# Substitutions in a minibinder against Kangiella chorismate mutase

The target is chorismate mutase from Kangiella, possibly a single domain of it.

Target sequence: MMPLDHLRSQIDTIDEQLLTLLKQRSQVIDQLSDLKGELGLPLHCPERERQIINNICSRNPTLYHQLDLVCIFRAVFNASLNLQLLKNTKQAG

Starting binder: DEKQEALDLFDRYLEKLDKKIREGLADPDVTAEEILEAKAENARQFDRDAAELRREFERRRAAQ

A model of the two together, with the target as the first chain:
């Protein structure tokens, strides 16, 4: 009776933590975008994304299937690239 | 095996994405909206390919 509500509450707490981490990650991406502009570096770094995915998938500590984990992080990377592209296209006009 | 196939799918997606971004940014006639749309279409293709790969994994397990 109460076990379902307890599990849902645990999920709510975990989701709040996930959102906090996404906030922190997006703030780092924003700073990185500024630095890339100053240094003339490319906005998209496929080697960095490849390294991250390989590291995560080599040890997959979750109960998710490997493909699902890849899909999740691809979506995170895609959102990060949107942030960088939208920032730079506003400046370029 | 399934791990490597998932990584290979991501690699193919990543190579297509990188090409579209580099070519779009290098071409002054390509607008930001066109780059974002090309990226969105590439992401939709990845989603379709991932769904197909997931179904293939399920078929292999069912055949055991």
């Amino acid at each position: 009776m109460m076990p379902l509500d307890h599990l849902r509450s645990q999920i709510d707490t975990i989701d709040e933590q996930l959102l906090t981490l996404l906030k922190q990650r997006s703030q780092v991406i924003d700073q990185l975008s500024d630095l890339k502009g100053e240094l003339g570096l490319p906005l998209h770094c496929p080697e960095r994304e490849r390294q991250i995915i390989n590291n995560i998938c080599s040890r997959n500590p979750t109960l998710y299937h490997q493909l699902d984990l890849v899909c999740i992080f691809r979506a995170v990377f895609n959102a990060s690239l949107n942030l960088q592209l939208l920032k730079n296209t506003k400046q370029a006009g | 095996d399934e791990k490597q196939e998932a990584l290979d799918l991501f690699d193919r997606y990543l190579e297509k994405l990188d090409k579209k971004i580099r070519e779009g940014l290098a071409d002054p006639d390509v607008t930001a909206e066109e780059i974002l749309e090309a990226k969105a279409e590439n992401a939709r293709q990845f989603d379709r390919d991932a769904a197909e790969l997931r179904r293939e994994f399920e078929r292999r397990r069912a055949a055991q």

Every structure and outcome here is a computed prediction, with no laboratory measurement behind it.

## Step 1: A32V

If you try A32V in the binder, what do you expect for binding?

Prediction: An improvement.

Binder position 32, in helix 2, rests against target T89 as either alanine or valine, and binder L36 gains a contact with target N82. The larger, branched side chain probably fills this edge of the interface better. The variant becomes the parent sequence, the best design so far, on which the next step builds.

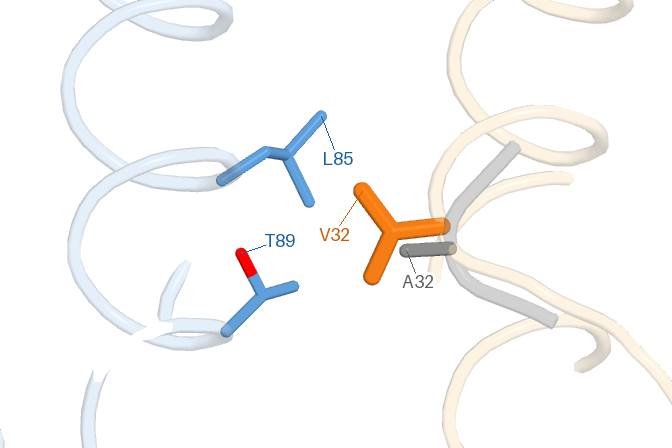
A32V near target L85 and T89, with the old side chain gray, the new one orange and target residues blue. Only one of the repeated predictions is pictured each time, with dashes for its possible hydrogen bonds; only those that persist from model to model count as bonds in the text.

## Step 2: K3E, L7K, K39V, N42L

You need a binder at least as good as the parent sequence. Do K3E, L7K, K39V and N42L together clear that bar?

Prediction: Yes, they surpass it.

In helix 1, binder position 3 moves from target Q66 to C57 and S58, while position 7 keeps target C57 and adds N54. Both new side chains hydrogen-bond to target S58.

In helix 2, K39V gives up hydrogen bonds to target N78 and N82 and touches only L81, while binder Y13 picks up a hydrogen bond to target N78. Position 42 makes no lasting contact either way. Valine may suit the leucine-rich surface better than a charged lysine, but no substitution can be credited alone. All four are carried forward.

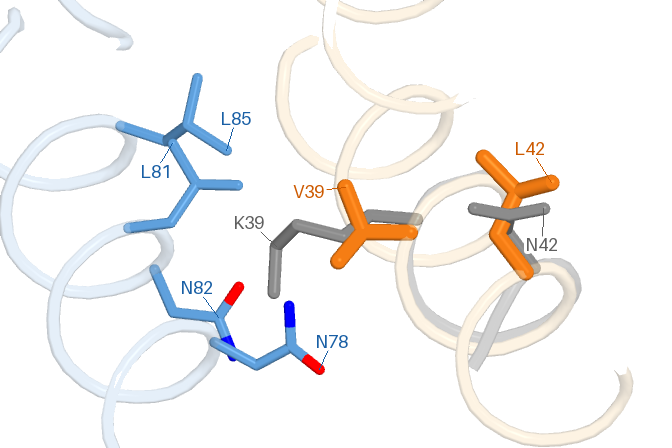
K39V and N42L with target N78, L81, N82 and L85.

## Step 3: K7I, L53E

Do K7I and L53E improve the binder's predicted affinity?

Prediction: No, affinity drops.

Isoleucine at binder position 7 still lies against target N54 and C57 but cannot hydrogen-bond to S58. In helix 2, L53E keeps its contact with target L67, now setting a charge against a hydrophobic side chain. Either change could be costly, and neither is kept.

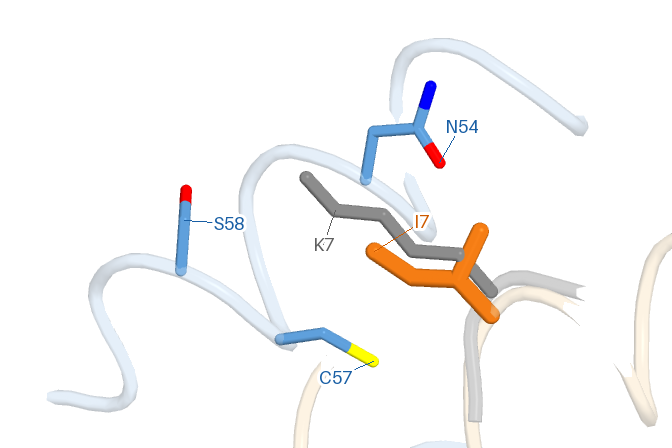
K7I with target N54, C57 and S58.

## Step 4: K7D, I21E, A26W, A50I

What would you anticipate from combining K7D, I21E, A26W and A50I?

Prediction: A large decline.

The variant has no reliable bound structure, so only the old contacts offer clues. In helix 1, K7D shortens the side chain that reaches target S58, and I21E puts a charge where isoleucine meets target H44 and L81. Binder A26 has no stable contact, and A50, in helix 2, only grazes target L67 and C71, where added bulk might crowd. The parent sequence stays.

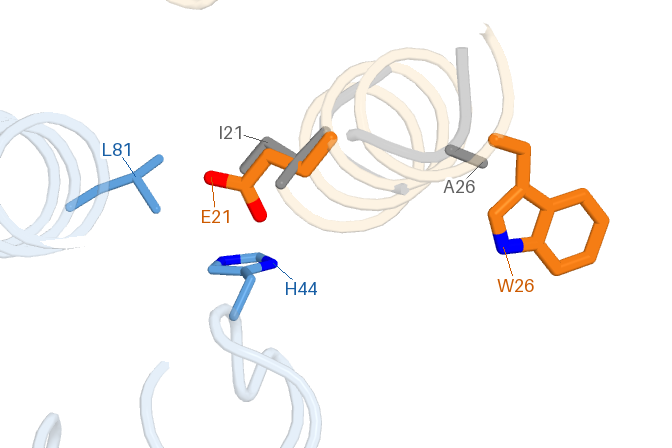
I21E and A26W laid onto the parent's pose, with target H44 and L81.

## Step 5: L14I, V39M, A43G, F46V

Does a variant with L14I, V39M, A43G and F46V at least match the parent sequence?

Prediction: No, it falls short.

In helix 1, L14I keeps target P46 but trades E49 and R50 for H44, and binder L17 loses its contacts. In helix 2, V39M adds target L85, whereas F46V loses V70 and C71, retaining R74. Binder position 43 is marginal to the interface, though glycine tends to weaken a helix. Poorer hydrophobic packing is a plausible cause, and all four are dropped.

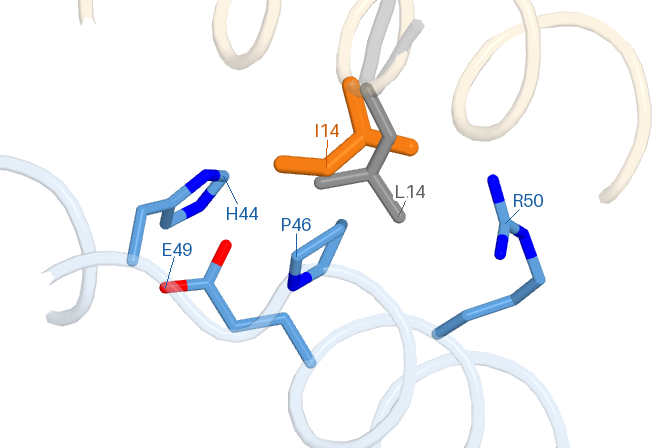
L14I with target H44, P46, E49 and R50.

## Step 6: K7M, Y13E

Is affinity expected to rise with K7M and Y13E?

Prediction: No, it falls sharply.

In helix 1, K7M adds a contact with target I53 but loses the hydrogen bond to S58. Y13E forms a salt bridge with target R74 and gives up the hydrogen bond to N78. Binder L17 also leaves target L81. The new charge pair apparently cannot offset the losses, and the variant is set aside.

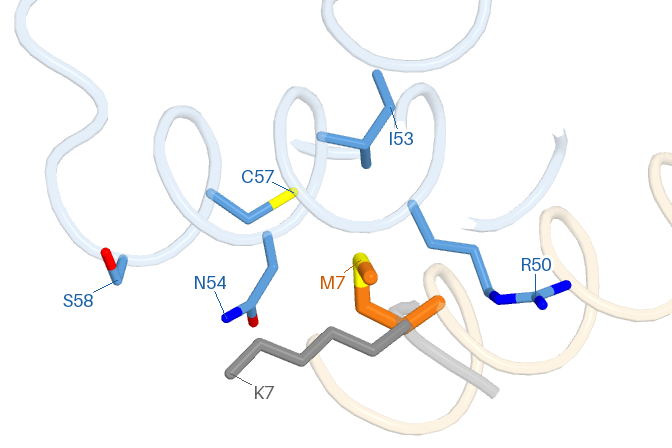
K7M with target R50, I53, N54, C57 and S58.

## Step 7: Y13F, L17D, L25I, L36Q

Suppose you make Y13F, L17D, L25I and L36Q. How should binding respond?

Prediction: It weakens.

In helix 1, Y13F stays on target R74 but lacks the hydroxyl that bonds to N78. L17D replaces packing against target H44 and L81 with a negative charge near target E49, a likely repulsion. L25I sits more closely against target L43 and L85, and the binder's backbone gains hydrogen bonds to target K90.

In helix 2, L36Q hydrogen-bonds to target N82 but loses L85 and L86. The new polar contacts seem not to repay the lost packing. None of these substitutions is retained.

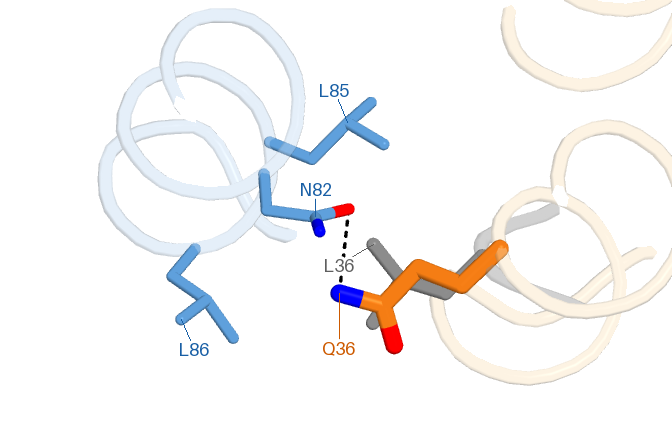
L36Q with target N82, L85 and L86.

## Step 8: D18S

With the parent sequence as the bar, does D18S clear it?

Prediction: Yes, it roughly matches it.

Binder D18, in helix 1, hydrogen-bonds to target H44 and rests on P46. The smaller serine only brushes them, so this hydrogen bond appears to contribute little. With no gain, the parent sequence is unchanged.

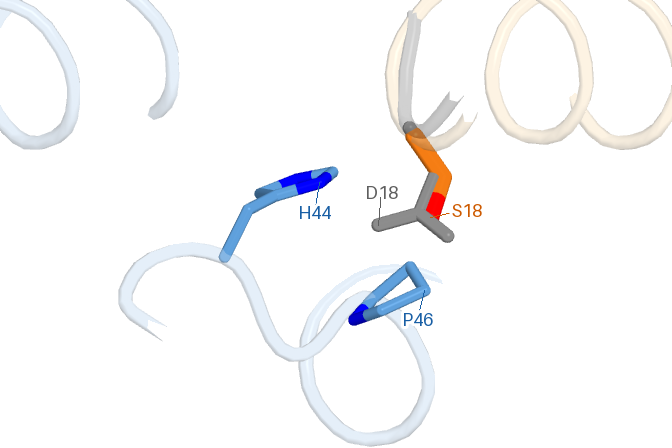
D18S with target H44 and P46.

## Step 9: E2S, Y13L

Can you tell whether E2S and Y13L raise the modelled affinity?

Prediction: They lower it greatly.

At the start of helix 1, E2S removes only a glancing contact with target Q66. Y13L still meets target R74 but cannot hydrogen-bond to N78. Binder L17 also loses target H44 and L81, and binder K7 its bond to target S58. Tyrosine may help seat the whole helix, although its effect is not isolated. Both substitutions are discarded.

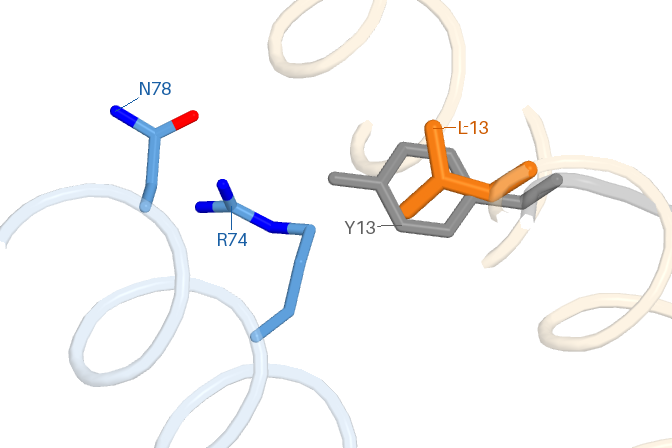
Y13L with target R74 and N78.

## Step 10: D18S, E58R

If you pair D18S with E58R, what outcome do you anticipate?

Prediction: An improvement.

Binder S18 rests on target P46 without the hydrogen bond to H44. Position 58, in helix 2, has no lasting target contact before or after. Elsewhere, binder E2 bonds to target H65, and binder A6 and F10 gain target L67 and V70. The hydrogen bonds to target S58 disappear, so they seem dispensable.

Because D18S alone is neutral, the gain points to E58R or to the pairing, though the contacts do not reveal why. Both enter the parent sequence.

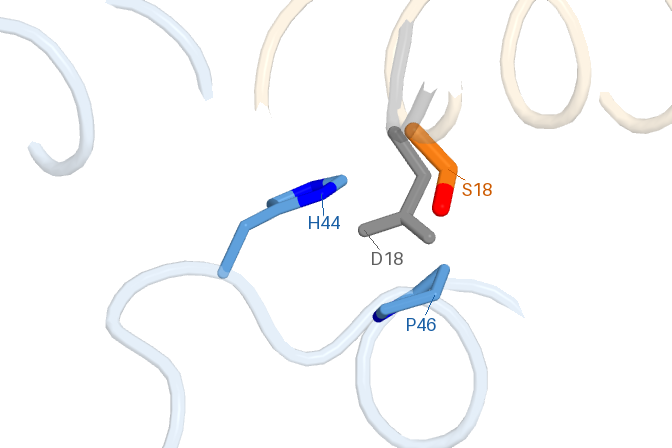
D18S with target H44 and P46.

## Step 11: L14F

Does L14F give a binder at least as good as the parent sequence?

Prediction: No, it falls far short.

In helix 1, binder L14 fits against target P46, E49 and R50. Phenylalanine shifts toward target H44 and loses R50, while binder F10 loses target E49. A new hydrogen bond from binder S18 to target H44 does not rescue it. Isoleucine shifts in a similar way in step 5, suggesting that this site needs leucine's shape as well as hydrophobicity. Leucine stays.

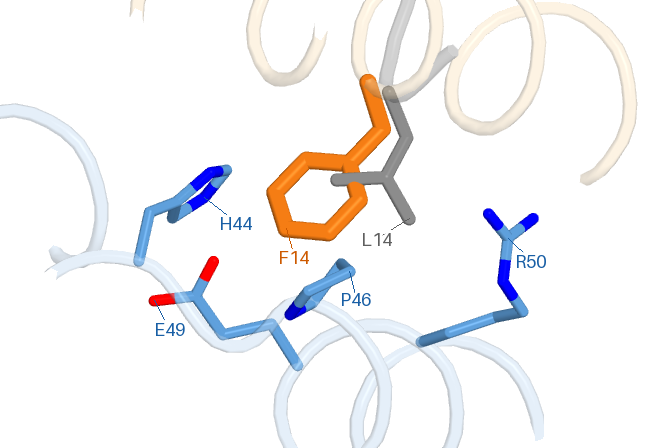
L14F with target H44, P46, E49 and R50.

## Step 12: E3R, D11K, S18A, R54Y

Do E3R, D11K, S18A and R54Y strengthen predicted binding?

Prediction: No, it weakens greatly.

No dependable complex emerges. In the parent sequence, binder D11 in helix 1 pairs with target R50, and binder R54 in helix 2 with target D68. These substitutions remove both salt bridges, and lysine would face a like charge. E3R and S18A also alter the residues touching target C57 and P46. The charge losses are the likeliest cause, and the set is dropped.

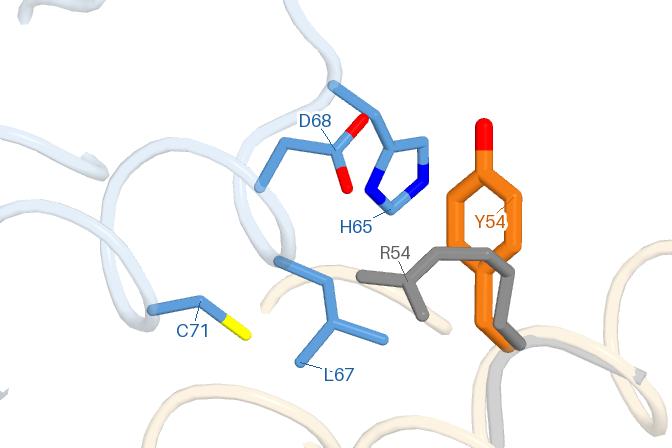
R54Y laid onto the parent's pose, with target H65, L67, D68 and C71.

## Step 13: D47Y

What would you expect from D47Y alone?

Prediction: A large decline.

Binder D47, in helix 2, forms a salt bridge with target R74, which also contacts binder F10, Y13 and F46. With tyrosine, the binder has no reliable placement on the target. The small carboxylate probably holds the arginine among those rings, and a bulky, neutral replacement may also crowd them. Aspartate stays.

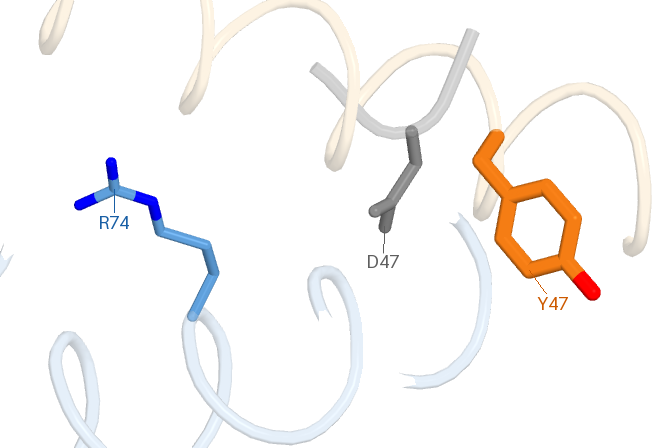
D47Y with target R74.

## Step 14: A6R, D11S

You want nothing weaker than the parent sequence. Do A6R and D11S qualify?

Prediction: No, they miss by a wide margin.

Again the bound structure is uncertain. In helix 1, A6R puts a long, charged side chain where alanine meets target L67, and D11S removes the salt bridge to target R50. Crowding, the lost charge pair or both could be responsible. Neither substitution is kept.

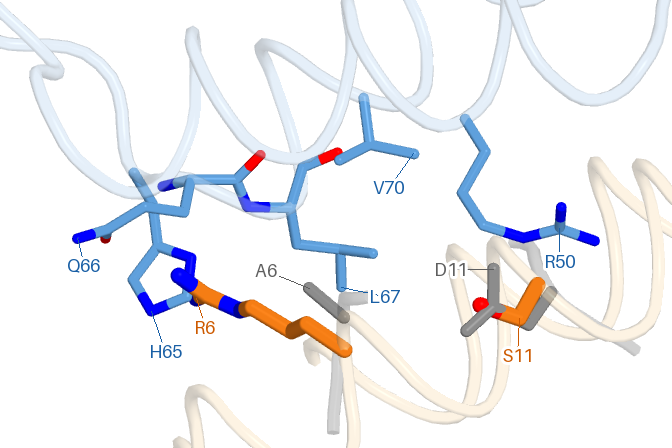
A6R and D11S laid onto the parent's pose, with target R50, H65, Q66, L67 and V70.

## Step 15: E3L, L25I

Does the computed affinity improve with E3L and L25I?

Prediction: No, it drops steeply.

In helix 1, E3L keeps target C57 and adds Q66. Position 25 goes from grazing target L43 and L85 to grazing only L43. Binder F57 loses target L67, but such modest changes do not explain so large a fall. The parent sequence stands.

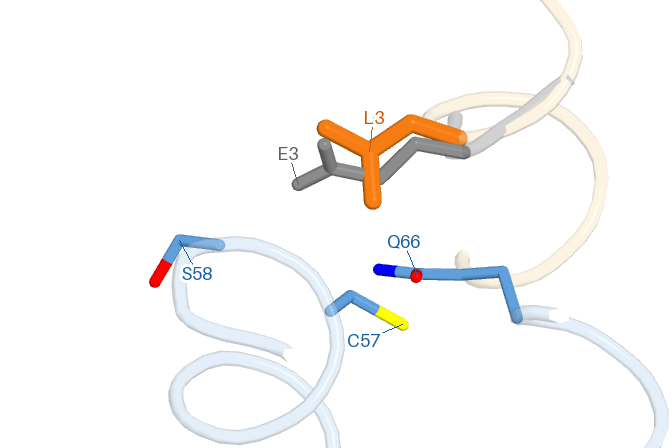
E3L with target C57, S58 and Q66.

## Step 16: L9M, F10H, S18E, V32F

If you introduce L9M, F10H, S18E and V32F, what should happen to binding?

Prediction: A large decline.

The variant finds no convincing position on the target. Binder F10, in helix 1, normally nestles among target E49, I53, V70, R74 and F77, a partly hydrophobic pocket likely to suit polar histidine poorly. V32F adds bulk against target L85 and T89, S18E adds charge by target P46, and L9M alters a faint contact with target L67. F10H is a natural suspect, but is not tested alone. All four are dropped.

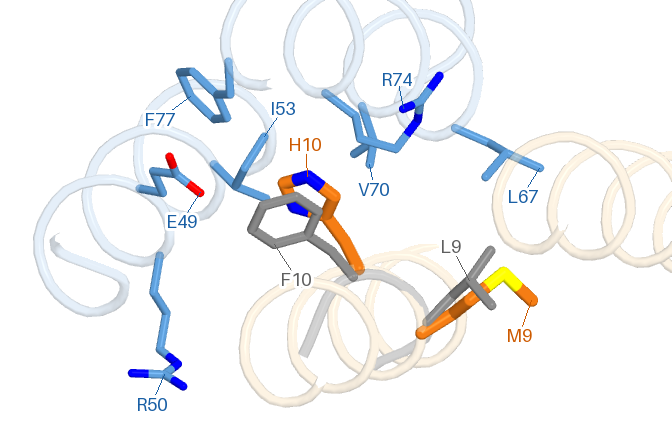
F10H and L9M laid onto the parent's pose, with target E49, R50, I53, L67, V70, R74 and F77.

## Step 17: A6N, A43G

Does the variant with A6N and A43G hold its own against the parent sequence?

Prediction: No, it falls well below.

Asparagine at binder position 6 keeps target L67 and hydrogen-bonds to Q66, but binder F10 loses target V70 and binder E2 its bond to target H65. Position 43 only skims target R74 and N78 either way. The larger residue may nudge helix 1, or glycine may loosen helix 2. Both alanines stay.

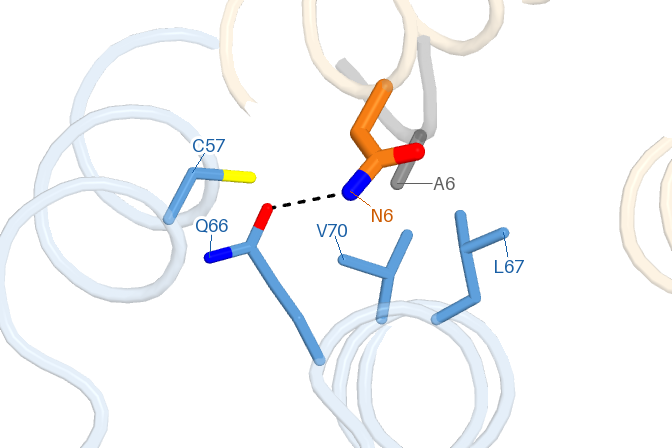
A6N with target C57, Q66, L67 and V70.

## Step 18: K7L, S18H, D47E, F57I

Are K7L, S18H, D47E and F57I predicted to tighten binding?

Prediction: No, it becomes much weaker.

There is no trustworthy complex to inspect. In helix 1, K7L changes the side chain against target N54 and C57, and S18H enlarges the one by target P46. In helix 2, F57I removes a ring from target H65 and L67. D47E keeps its charge, but the extra length could misalign the salt bridge to target R74. The causes cannot be separated, and nothing is carried forward.

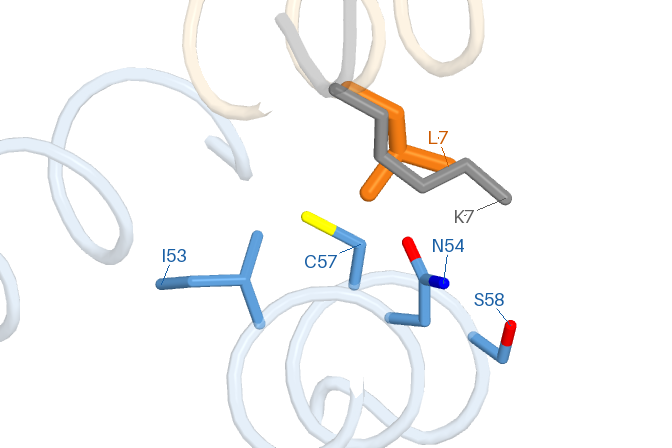
K7L laid onto the parent's pose, with target I53, N54, C57 and S58.

## Step 19: Y13F, I21V, V30G, E52R

What outcome would you anticipate for Y13F, I21V, V30G and E52R?

Prediction: A large decline.

In helix 1, Y13F again keeps target R74 and loses the hydrogen bond to N78, while the shorter valine at position 21 hardly reaches target L81. Binder positions 30, in the loop, and 52, in helix 2, make no stable target contact before or after, though they could affect the fold. The lost bond and thinner packing may add up. The parent sequence is retained.

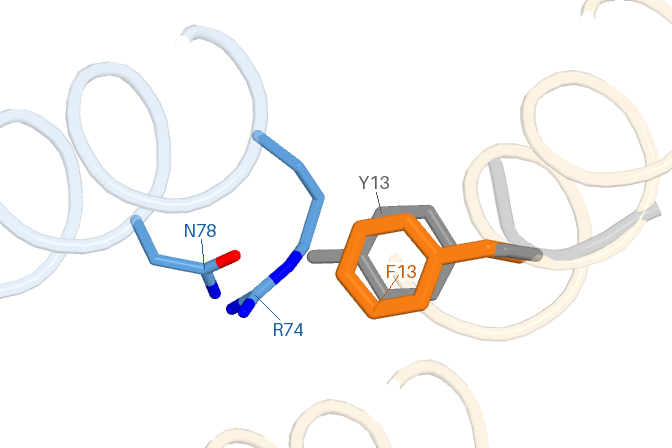
Y13F with target R74 and N78.

## The resulting design

The best design comes from step 10 and carries K3E, L7K, D18S, A32V, K39V, N42L and E58R. It is predicted to bind far better than the start, with a confidently modelled interface.

Final binder: DEEQEAKDLFDRYLEKLSKKIREGLADPDVTVEEILEAVAELARQFDRDAAELRREFRRRRAAQ

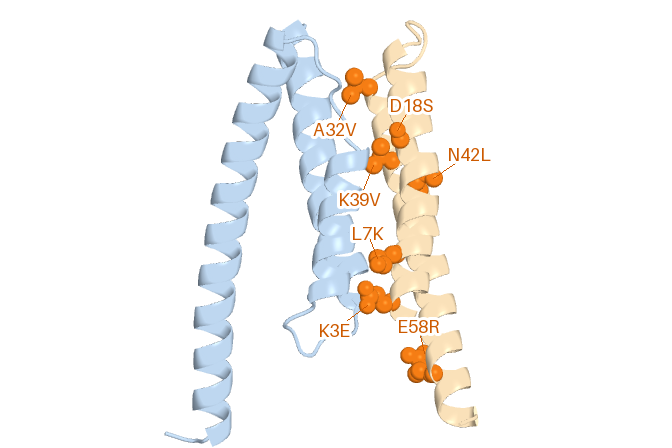
The final complex, with the target pale blue, the binder pale orange and side chains that differ from the start as orange spheres.

## What this target wants from a binder

The predictions favor aromatic residues at binder positions 10, 13 and 46 around target R74, with aspartate at 47 to pair with it. Every variant lacking binder Y13 loses its hydrogen bond to target N78 and fares worse, though always alongside other substitutions. Salt bridges from binder D11 to target R50 and binder R54 to target D68 also appear worth keeping.

Shape matters in the hydrophobic contacts. The favored designs have leucine at binder position 14, and binder L17, I21, V32, I35, L36 and V39 over the target patch around L81 and L85. Binder A6, L53 and F57 cover target L67. Lysine is favored at binder position 7 on evidence from combined substitutions, while 18 accepts aspartate or serine.

The clearest changes to avoid are L14F and D47Y. More tentatively, the predictions disfavor enlarging position 6, placing glycine in helix 2, adding charge to hydrophobic contacts, and trading close packing for an extra hydrogen bond.